# Nanobody designs against a GIY-YIG domain-containing protein

The nanobody covers a surface of helices, strands and a C-terminal loop on its target, a GIY-YIG domain-containing protein from Lactobacillaceae. All structures and binding outcomes here come from computation, not measurement.

Target, possibly a single domain: MSDHYFFYVLLCADHTLYGGFTNDVAHRFHQHEIGKGAKYTRVKSRHPLKLIYSQAFDTKSAALKAEHAFKHQPRSQKIVFLAQHGVVVE

Starting nanobody: QLQLVESGGGLVQAGGSLRLSCTASGSVSNMGWFRQGPGKEREFVAVINWSGSKTYYVDSVKGRFTISRDNAKNTLYLQMNSLKSEDTAVYYCAAETFRGYRRIIYWGKGTRVTVSS

Predicted starting complex, target first:
Amino acid sequence: MSDHYFFYVLLCADHTLYGGFTNDVAHRFHQHEIGKGAKYTRVKSRHPLKLIYSQAFDTKSAALKAEHAFKHQPRSQKIVFLAQHGVVVE
Amino acid sequence: QLQLVESGGGLVQAGGSLRLSCTASGSVSNMGWFRQGPGKEREFVAVINWSGSKTYYVDSVKGRFTISRDNAKNTLYLQMNSLKSEDTAVYYCAAETFRGYRRIIYWGKGTRVTVSS
Repeated sequence: MSDHYFFYVLLCADHTLYGGFTNDVAHRFHQHEIGKGAKYTRVKSRHPLKLIYSQAFDTKSAALKAEHAFKHQPRSQKIVFLAQHGVVVE
Repeated sequence: QLQLVESGGGLVQAGGSLRLSCTASGSVSNMGWFRQGPGKEREFVAVINWSGSKTYYVDSVKGRFTISRDNAKNTLYLQMNSLKSEDTAVYYCAAETFRGYRRIIYWGKGTRVTVSS
């Protein structure tokens, strides 16, 4: 299917984590890099950004649910989620 | 394409030790161990970053298991000490790679660990 939806996670230079949603990870990540992404990632001290996780879903609803669940957690639980999916936060 | 080959599983007495190995056939970044016990879902055990500088463990194995890697041999290890019957499972090696921005996880076939009382 060409209509995949993605939940993704960026690691910011200030060591914070940003969860997002998109149908095109490469395009969205580029938008973040040039300061045209979310308010959170426009902060210059948070650059450079690193894409550390992405997960494809067949539906927009499922991707948004995953994004929401990730964002609705303290950092310690976000780290556990990422580790459980094979990602080590540096 | 990318292949992960585990070894080192077996039968061991409670309180004993085993060392698992997993060799990757190509370039990988994060690597980890997962396990699936009888009648259970596959669960996270430990993960290590490319440099080996950061590790994370599930609480039930902290202090008993040590994950490490040797990038010269492209090999991941899990040293398992003070084994308990609840550690009985098929242990799977997992490795992360990227094709562009697409994240891809490869899995090994698994190696069985049986801890007897």

Numbering is sequential along each chain, without an antibody scheme. Each design modifies the baseline, the best design so far.

## Design 1

The binder changes are K to S at position 54 and R to T at 103. The starting nanobody has no reliable placement, so its contacts are unknown. Computed binding goes down. The variant's placement is also uncertain, leaving the result unexplained.

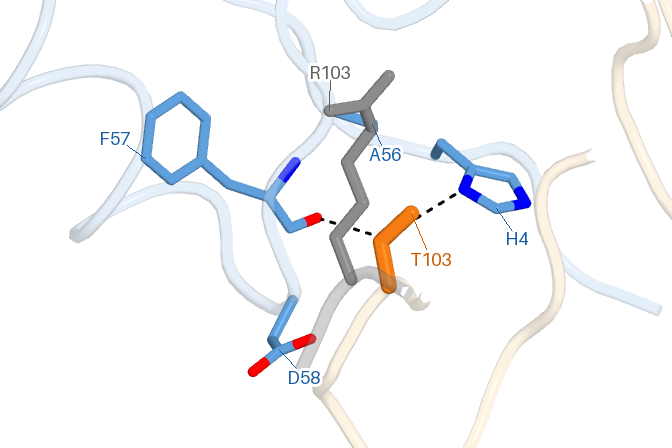
R to T at 103 (old side chain gray, new orange), with the old binder overlaid on the new pose near target H4, A56, F57 and D58 (blue). Throughout, dashed lines are the polar contacts of just the one model drawn; the discussion ignores those that don't recur across predictions.

## Design 2

N to F at position 30 joins K to S at 54 and R to T at 103, again without known contacts. The design is predicted to bind worse, and no dependable structure shows why.

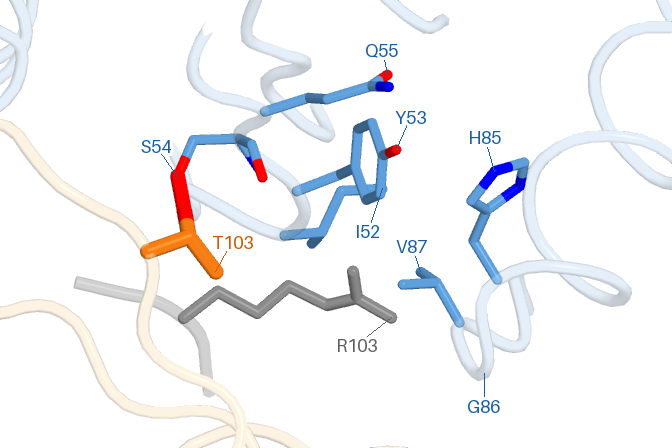
R to T at 103, near target Y53, S54 and H85.

## Design 3

V to T at position 28 accompanies R to Q at 102. Predicted affinity increases, and this becomes the baseline. The binder now has a defined pose, but neither new residue steadily contacts the target, so the effect may be indirect.

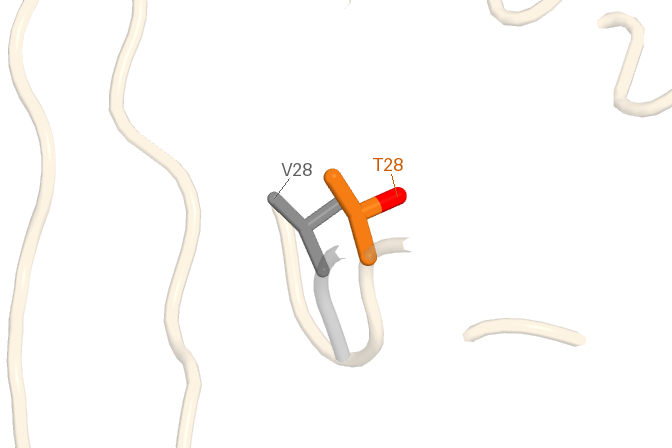
V to T at 28, with no target residue close enough to show.

## Design 4

The changes are K to T at position 54, T to V at 97 and R to S at 103. Binder K54 lies against target E90, binder T97 has no lasting contact, and binder R103 meets target Y53 and hydrogen-bonds to the H85 backbone. The modelled interface deteriorates sharply. The pose becomes unreliable, possibly through loss of those contacts.

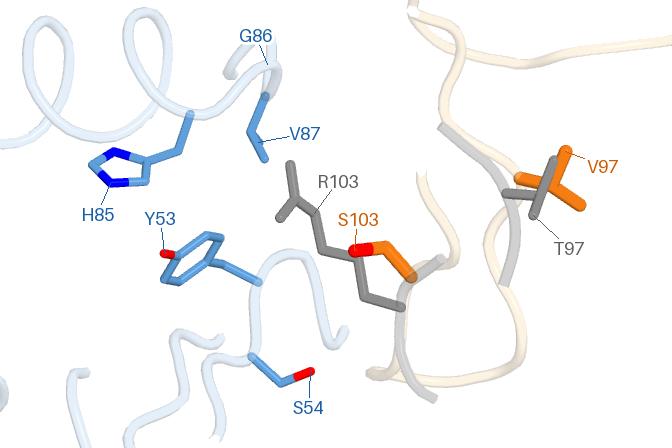
R to S at 103 and T to V at 97, overlaid on the baseline pose near target Y53 and H85.

## Design 5

N to Y at position 49 comes with Y to N at 101. The original asparagine touches target V88 and hydrogen-bonds to E90; the original tyrosine covers target A26, F29 and L51. The pair is computed to be strongly unfavorable. No clear pose remains, perhaps because tyrosine crowds the loop or asparagine cannot cover the nonpolar patch.

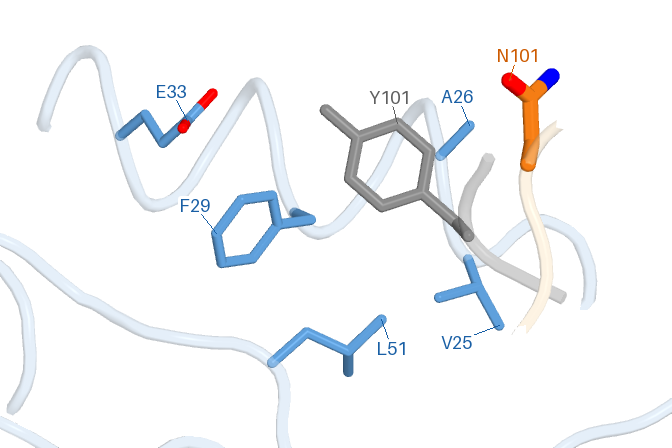
Y to N at 101, overlaid on the baseline pose near target A26, F29 and L51.

## Design 6

The changes are V to L at position 47, which rests on target A83, G86 and V88, and E to R at 96, which grazes target I52, G86 and V87. Predicted affinity decreases greatly. Placement becomes uncertain, suggesting limited room for larger side chains here.

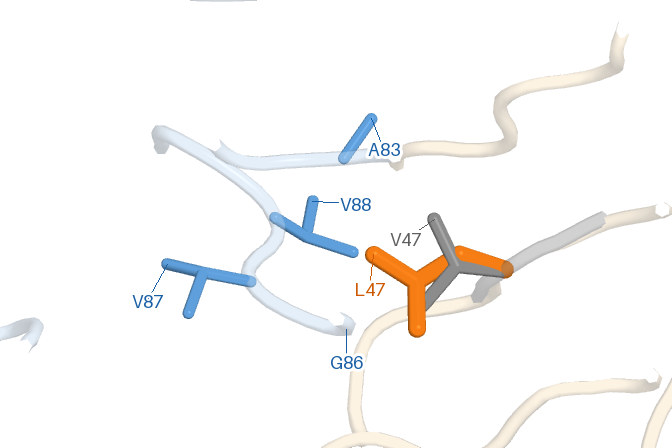
V to L at 47, overlaid on the baseline pose near target A83, G86 and V88.

## Design 7

This design combines E to T at position 96, F to I at 98 and R to T at 103. The old residues respectively graze target I52, G86 and V87, contact target I52, and engage target Y53 and H85. The modelled interface improves markedly, giving a new baseline.

Binder T96 hydrogen-bonds to the target G86 backbone, and binder I98 spans target L51 and I52. Binder T103 still touches target Y53 and forms hydrogen bonds with target S54, one between backbones. Binder Y101 trades target F29 for V25 and adds a backbone hydrogen bond to target S54. Compact, branched side chains probably let this binder loop settle against the strand.

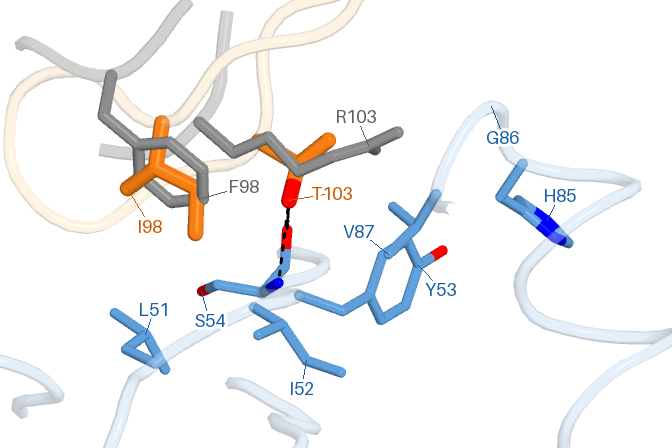
R to T at 103 and F to I at 98, near target L51, I52, Y53 and S54.

## Design 8

I to F at position 98 and T to R at 103 restore the original residues facing target L51 through S54. Computed binding goes down. The phenylalanine adds target Y53 and the arginine regains target H85, but the backbones of binder residues 101 and 103 lose their bonds to target S54. Those bonds may outweigh the added contacts.

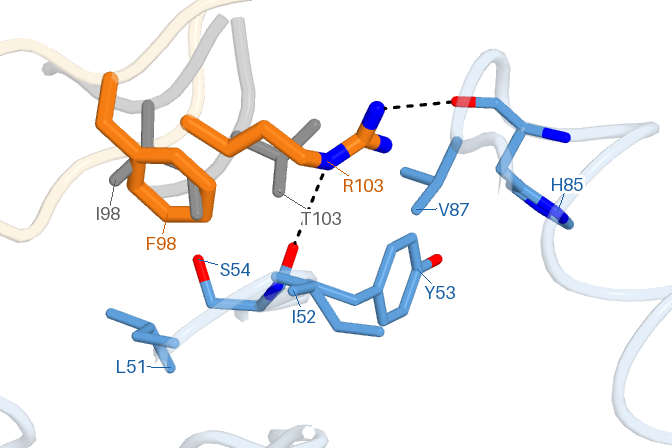
T to R at 103 and I to F at 98, near target I52, Y53, S54 and H85.

## Design 9

The changes are N to T at position 30 (touching target V88), T to S at 96 (bonded to target G86) and I to L at 98 (against target L51 and I52). The design is predicted to bind much worse. The first two keep their contacts, but the leucine loses target I52 and binder V47 loses target G86. Side-chain shape may therefore matter, though no change is isolated.

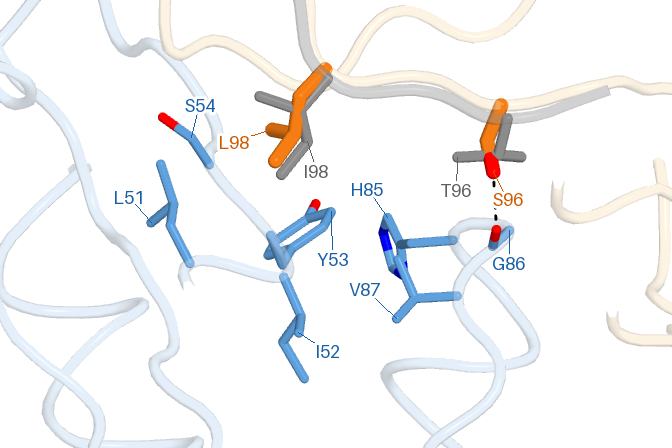
I to L at 98 and T to S at 96, near target L51, I52 and G86.

## Design 10

I to R at position 98, against target L51 and I52, accompanies Q to D at 102, which brushes target F6 and S54. Computed binding goes down steeply. The pose is no longer dependable, plausibly because charges suit this largely nonpolar surface poorly.

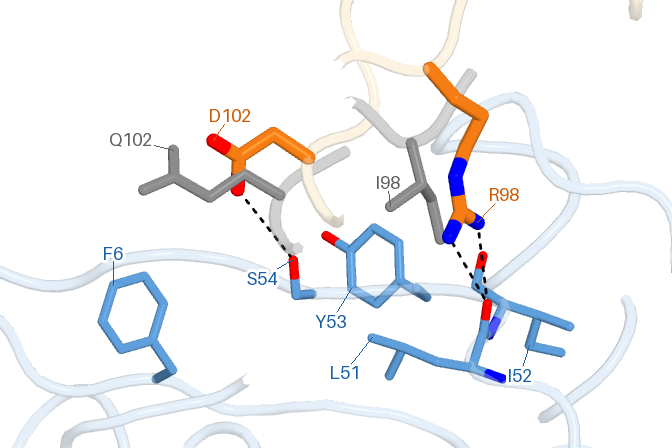
I to R at 98 and Q to D at 102, near target F6, L51 and I52.

## Design 11

Y to M at position 101 comes with Q to T at 102. The tyrosine covers target V25, A26 and L51, while the glutamine skims target F6 and S54. Predicted affinity decreases substantially. These contacts persist and methionine adds target F29, so they do not explain the decline.

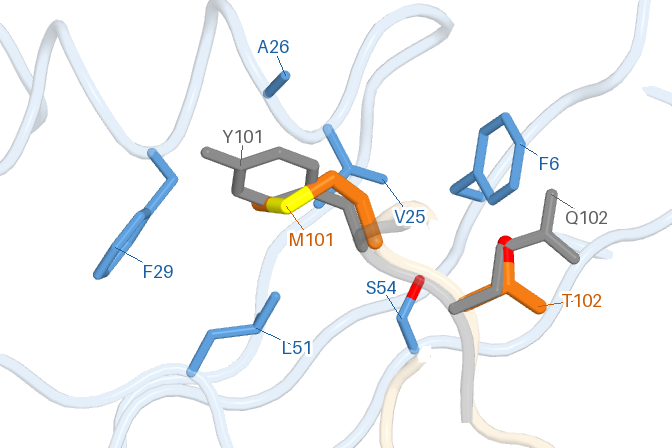
Y to M at 101 and Q to T at 102, near target F6, V25, F29 and L51.

## Design 12

The changes are K to M at position 54, lightly touching target V88 through E90, and T to D at 103, which engages target Y53 and S54. The combination is computed to be highly unfavorable, and placement becomes unclear. A carboxylate may disrupt pairing with the target strand.

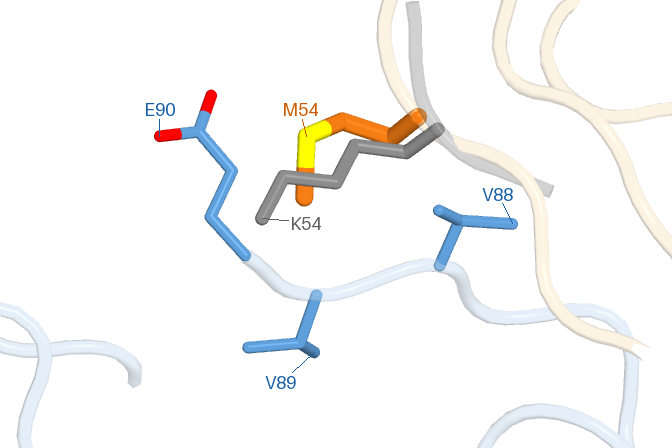
K to M at 54, near target V88, V89 and E90.

## Design 13

N to Y at position 30, beside target V88, joins T to H at 103, beside target Y53 and S54. The modelled interface deteriorates greatly. Yet tyrosine adds hydrogen bonds to target V88 and E90, and histidine adds one to target H85. The loss of backbone-to-backbone pairing with target S54 may contribute.

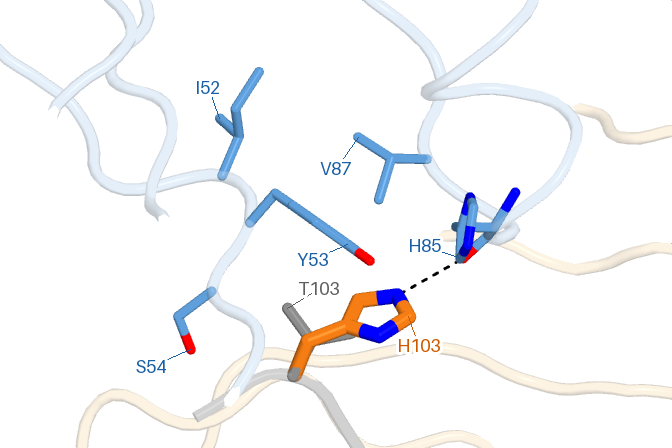
T to H at 103, near target Y53, S54 and H85.

## Design 14

This design carries N to W at position 30, K to R at 54 and Y to T at 101. The first two sit by target V88, the third on target V25, A26 and L51. It is predicted to bind far worse and has no settled pose. Added bulk or lost aromatic coverage could be responsible.

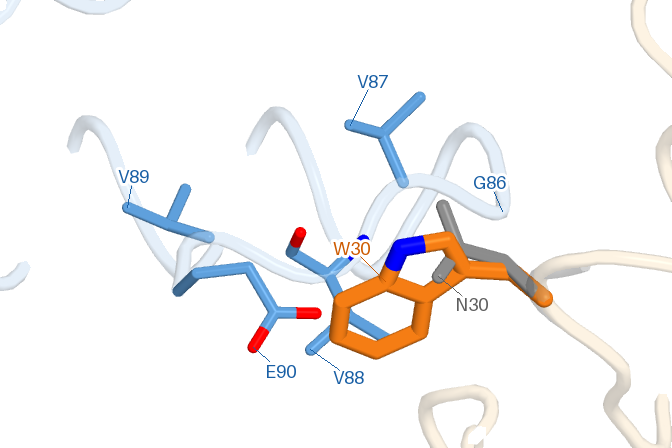
N to W at 30, overlaid on the baseline pose near target G86 through E90.

## Design 15

The changes are I to P at position 98, against target L51 and I52, and Y to Q at 101, against target V25, A26 and L51. Predicted affinity decreases. Glutamine hydrogen-bonds to target D24 and the V25 and A26 backbones, but proline makes no stable contact, and some packing against target G86 and V88 disappears. The polar gains apparently fail to replace lost packing.

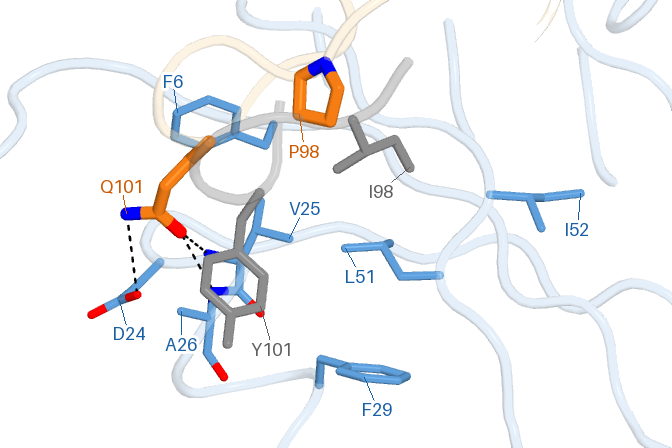
Y to Q at 101 and I to P at 98, near target D24, V25, L51 and I52.

## Design 16

N to Y at position 30, touching target V88, accompanies Y to F at 101, covering target V25, A26 and L51. Computed binding goes down sharply. Phenylalanine keeps those contacts, while the new tyrosine adds target V87 and a hydrogen bond to the V88 backbone. The contacts offer no explanation.

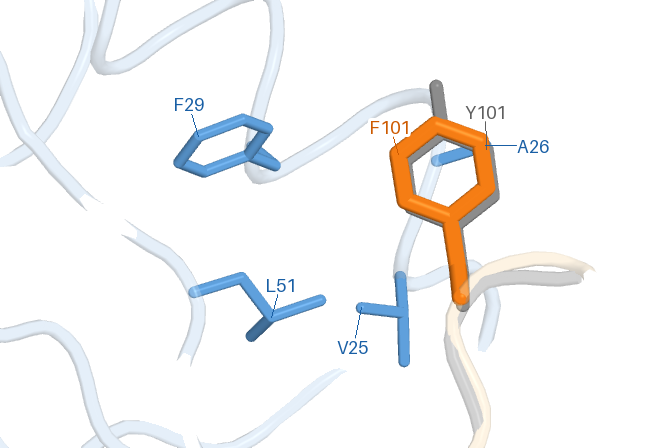
Y to F at 101, near target V25, A26, F29 and L51.

## Design 17

The changes are S to D at position 29, which has no steady partner, and K to S at 54, which grazes target V88 through E90. Predicted affinity increases, and both changes are kept. Binder S54 rests against target E90 and binder I105 gains target H85, while binder N30 and Y56 leave target V88. The aspartate makes no lasting contact, so a shift in seating may explain the gain.

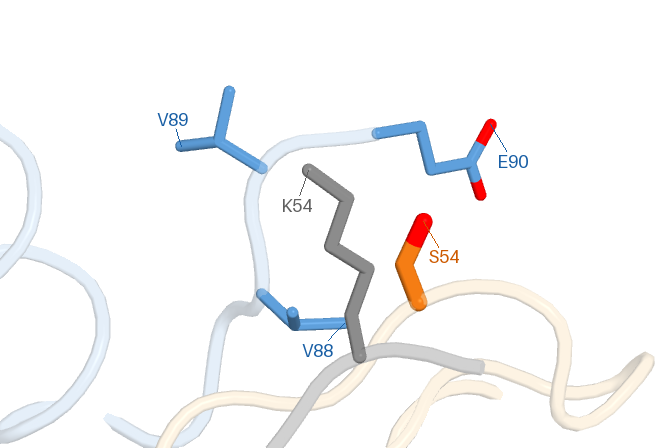
K to S at 54, near target V88, V89 and E90.

## What the predictions favor

Design 17 is the best overall, with a confidently modelled interface and far better predicted binding than the start.

Final nanobody: QLQLVESGGGLVQAGGSLRLSCTASGSTDNMGWFRQGPGKEREFVAVINWSGSSTYYVDSVKGRFTISRDNAKNTLYLQMNSLKSEDTAVYYCAATTIRGYQTIIYWGKGTRVTVSS

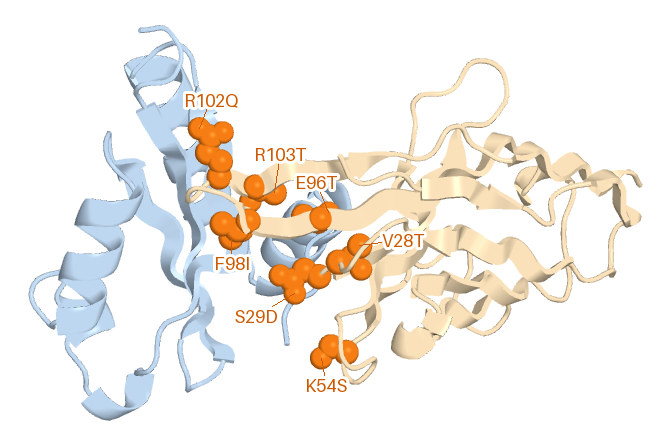
The final complex, with the target pale blue, the binder pale orange and side chains differing from the start as orange spheres.

The predictions favor compact, branched binder residues along the target's strand and loop: T96 bonded to target G86, I98 against target L51 and I52, and T103 paired with target S54. Binder Y101 supplies an aromatic ring over target V25, A26 and L51. Binder F34, F44, V47 and Y56 present hydrophobic side chains to the last helix, while the small, polar binder N49 and S54 meet target E90.

Context matters: serine at binder position 54 and threonine at 103 together lower predicted affinity in the starting nanobody, yet both appear in the best design. Because changes come in groups, individual preferences remain inferences. The predictions disfavor bulky aromatics at binder position 30, charges at 98 or 103, replacement of Y101, and extra contacts gained at the expense of backbone pairing with the target strand.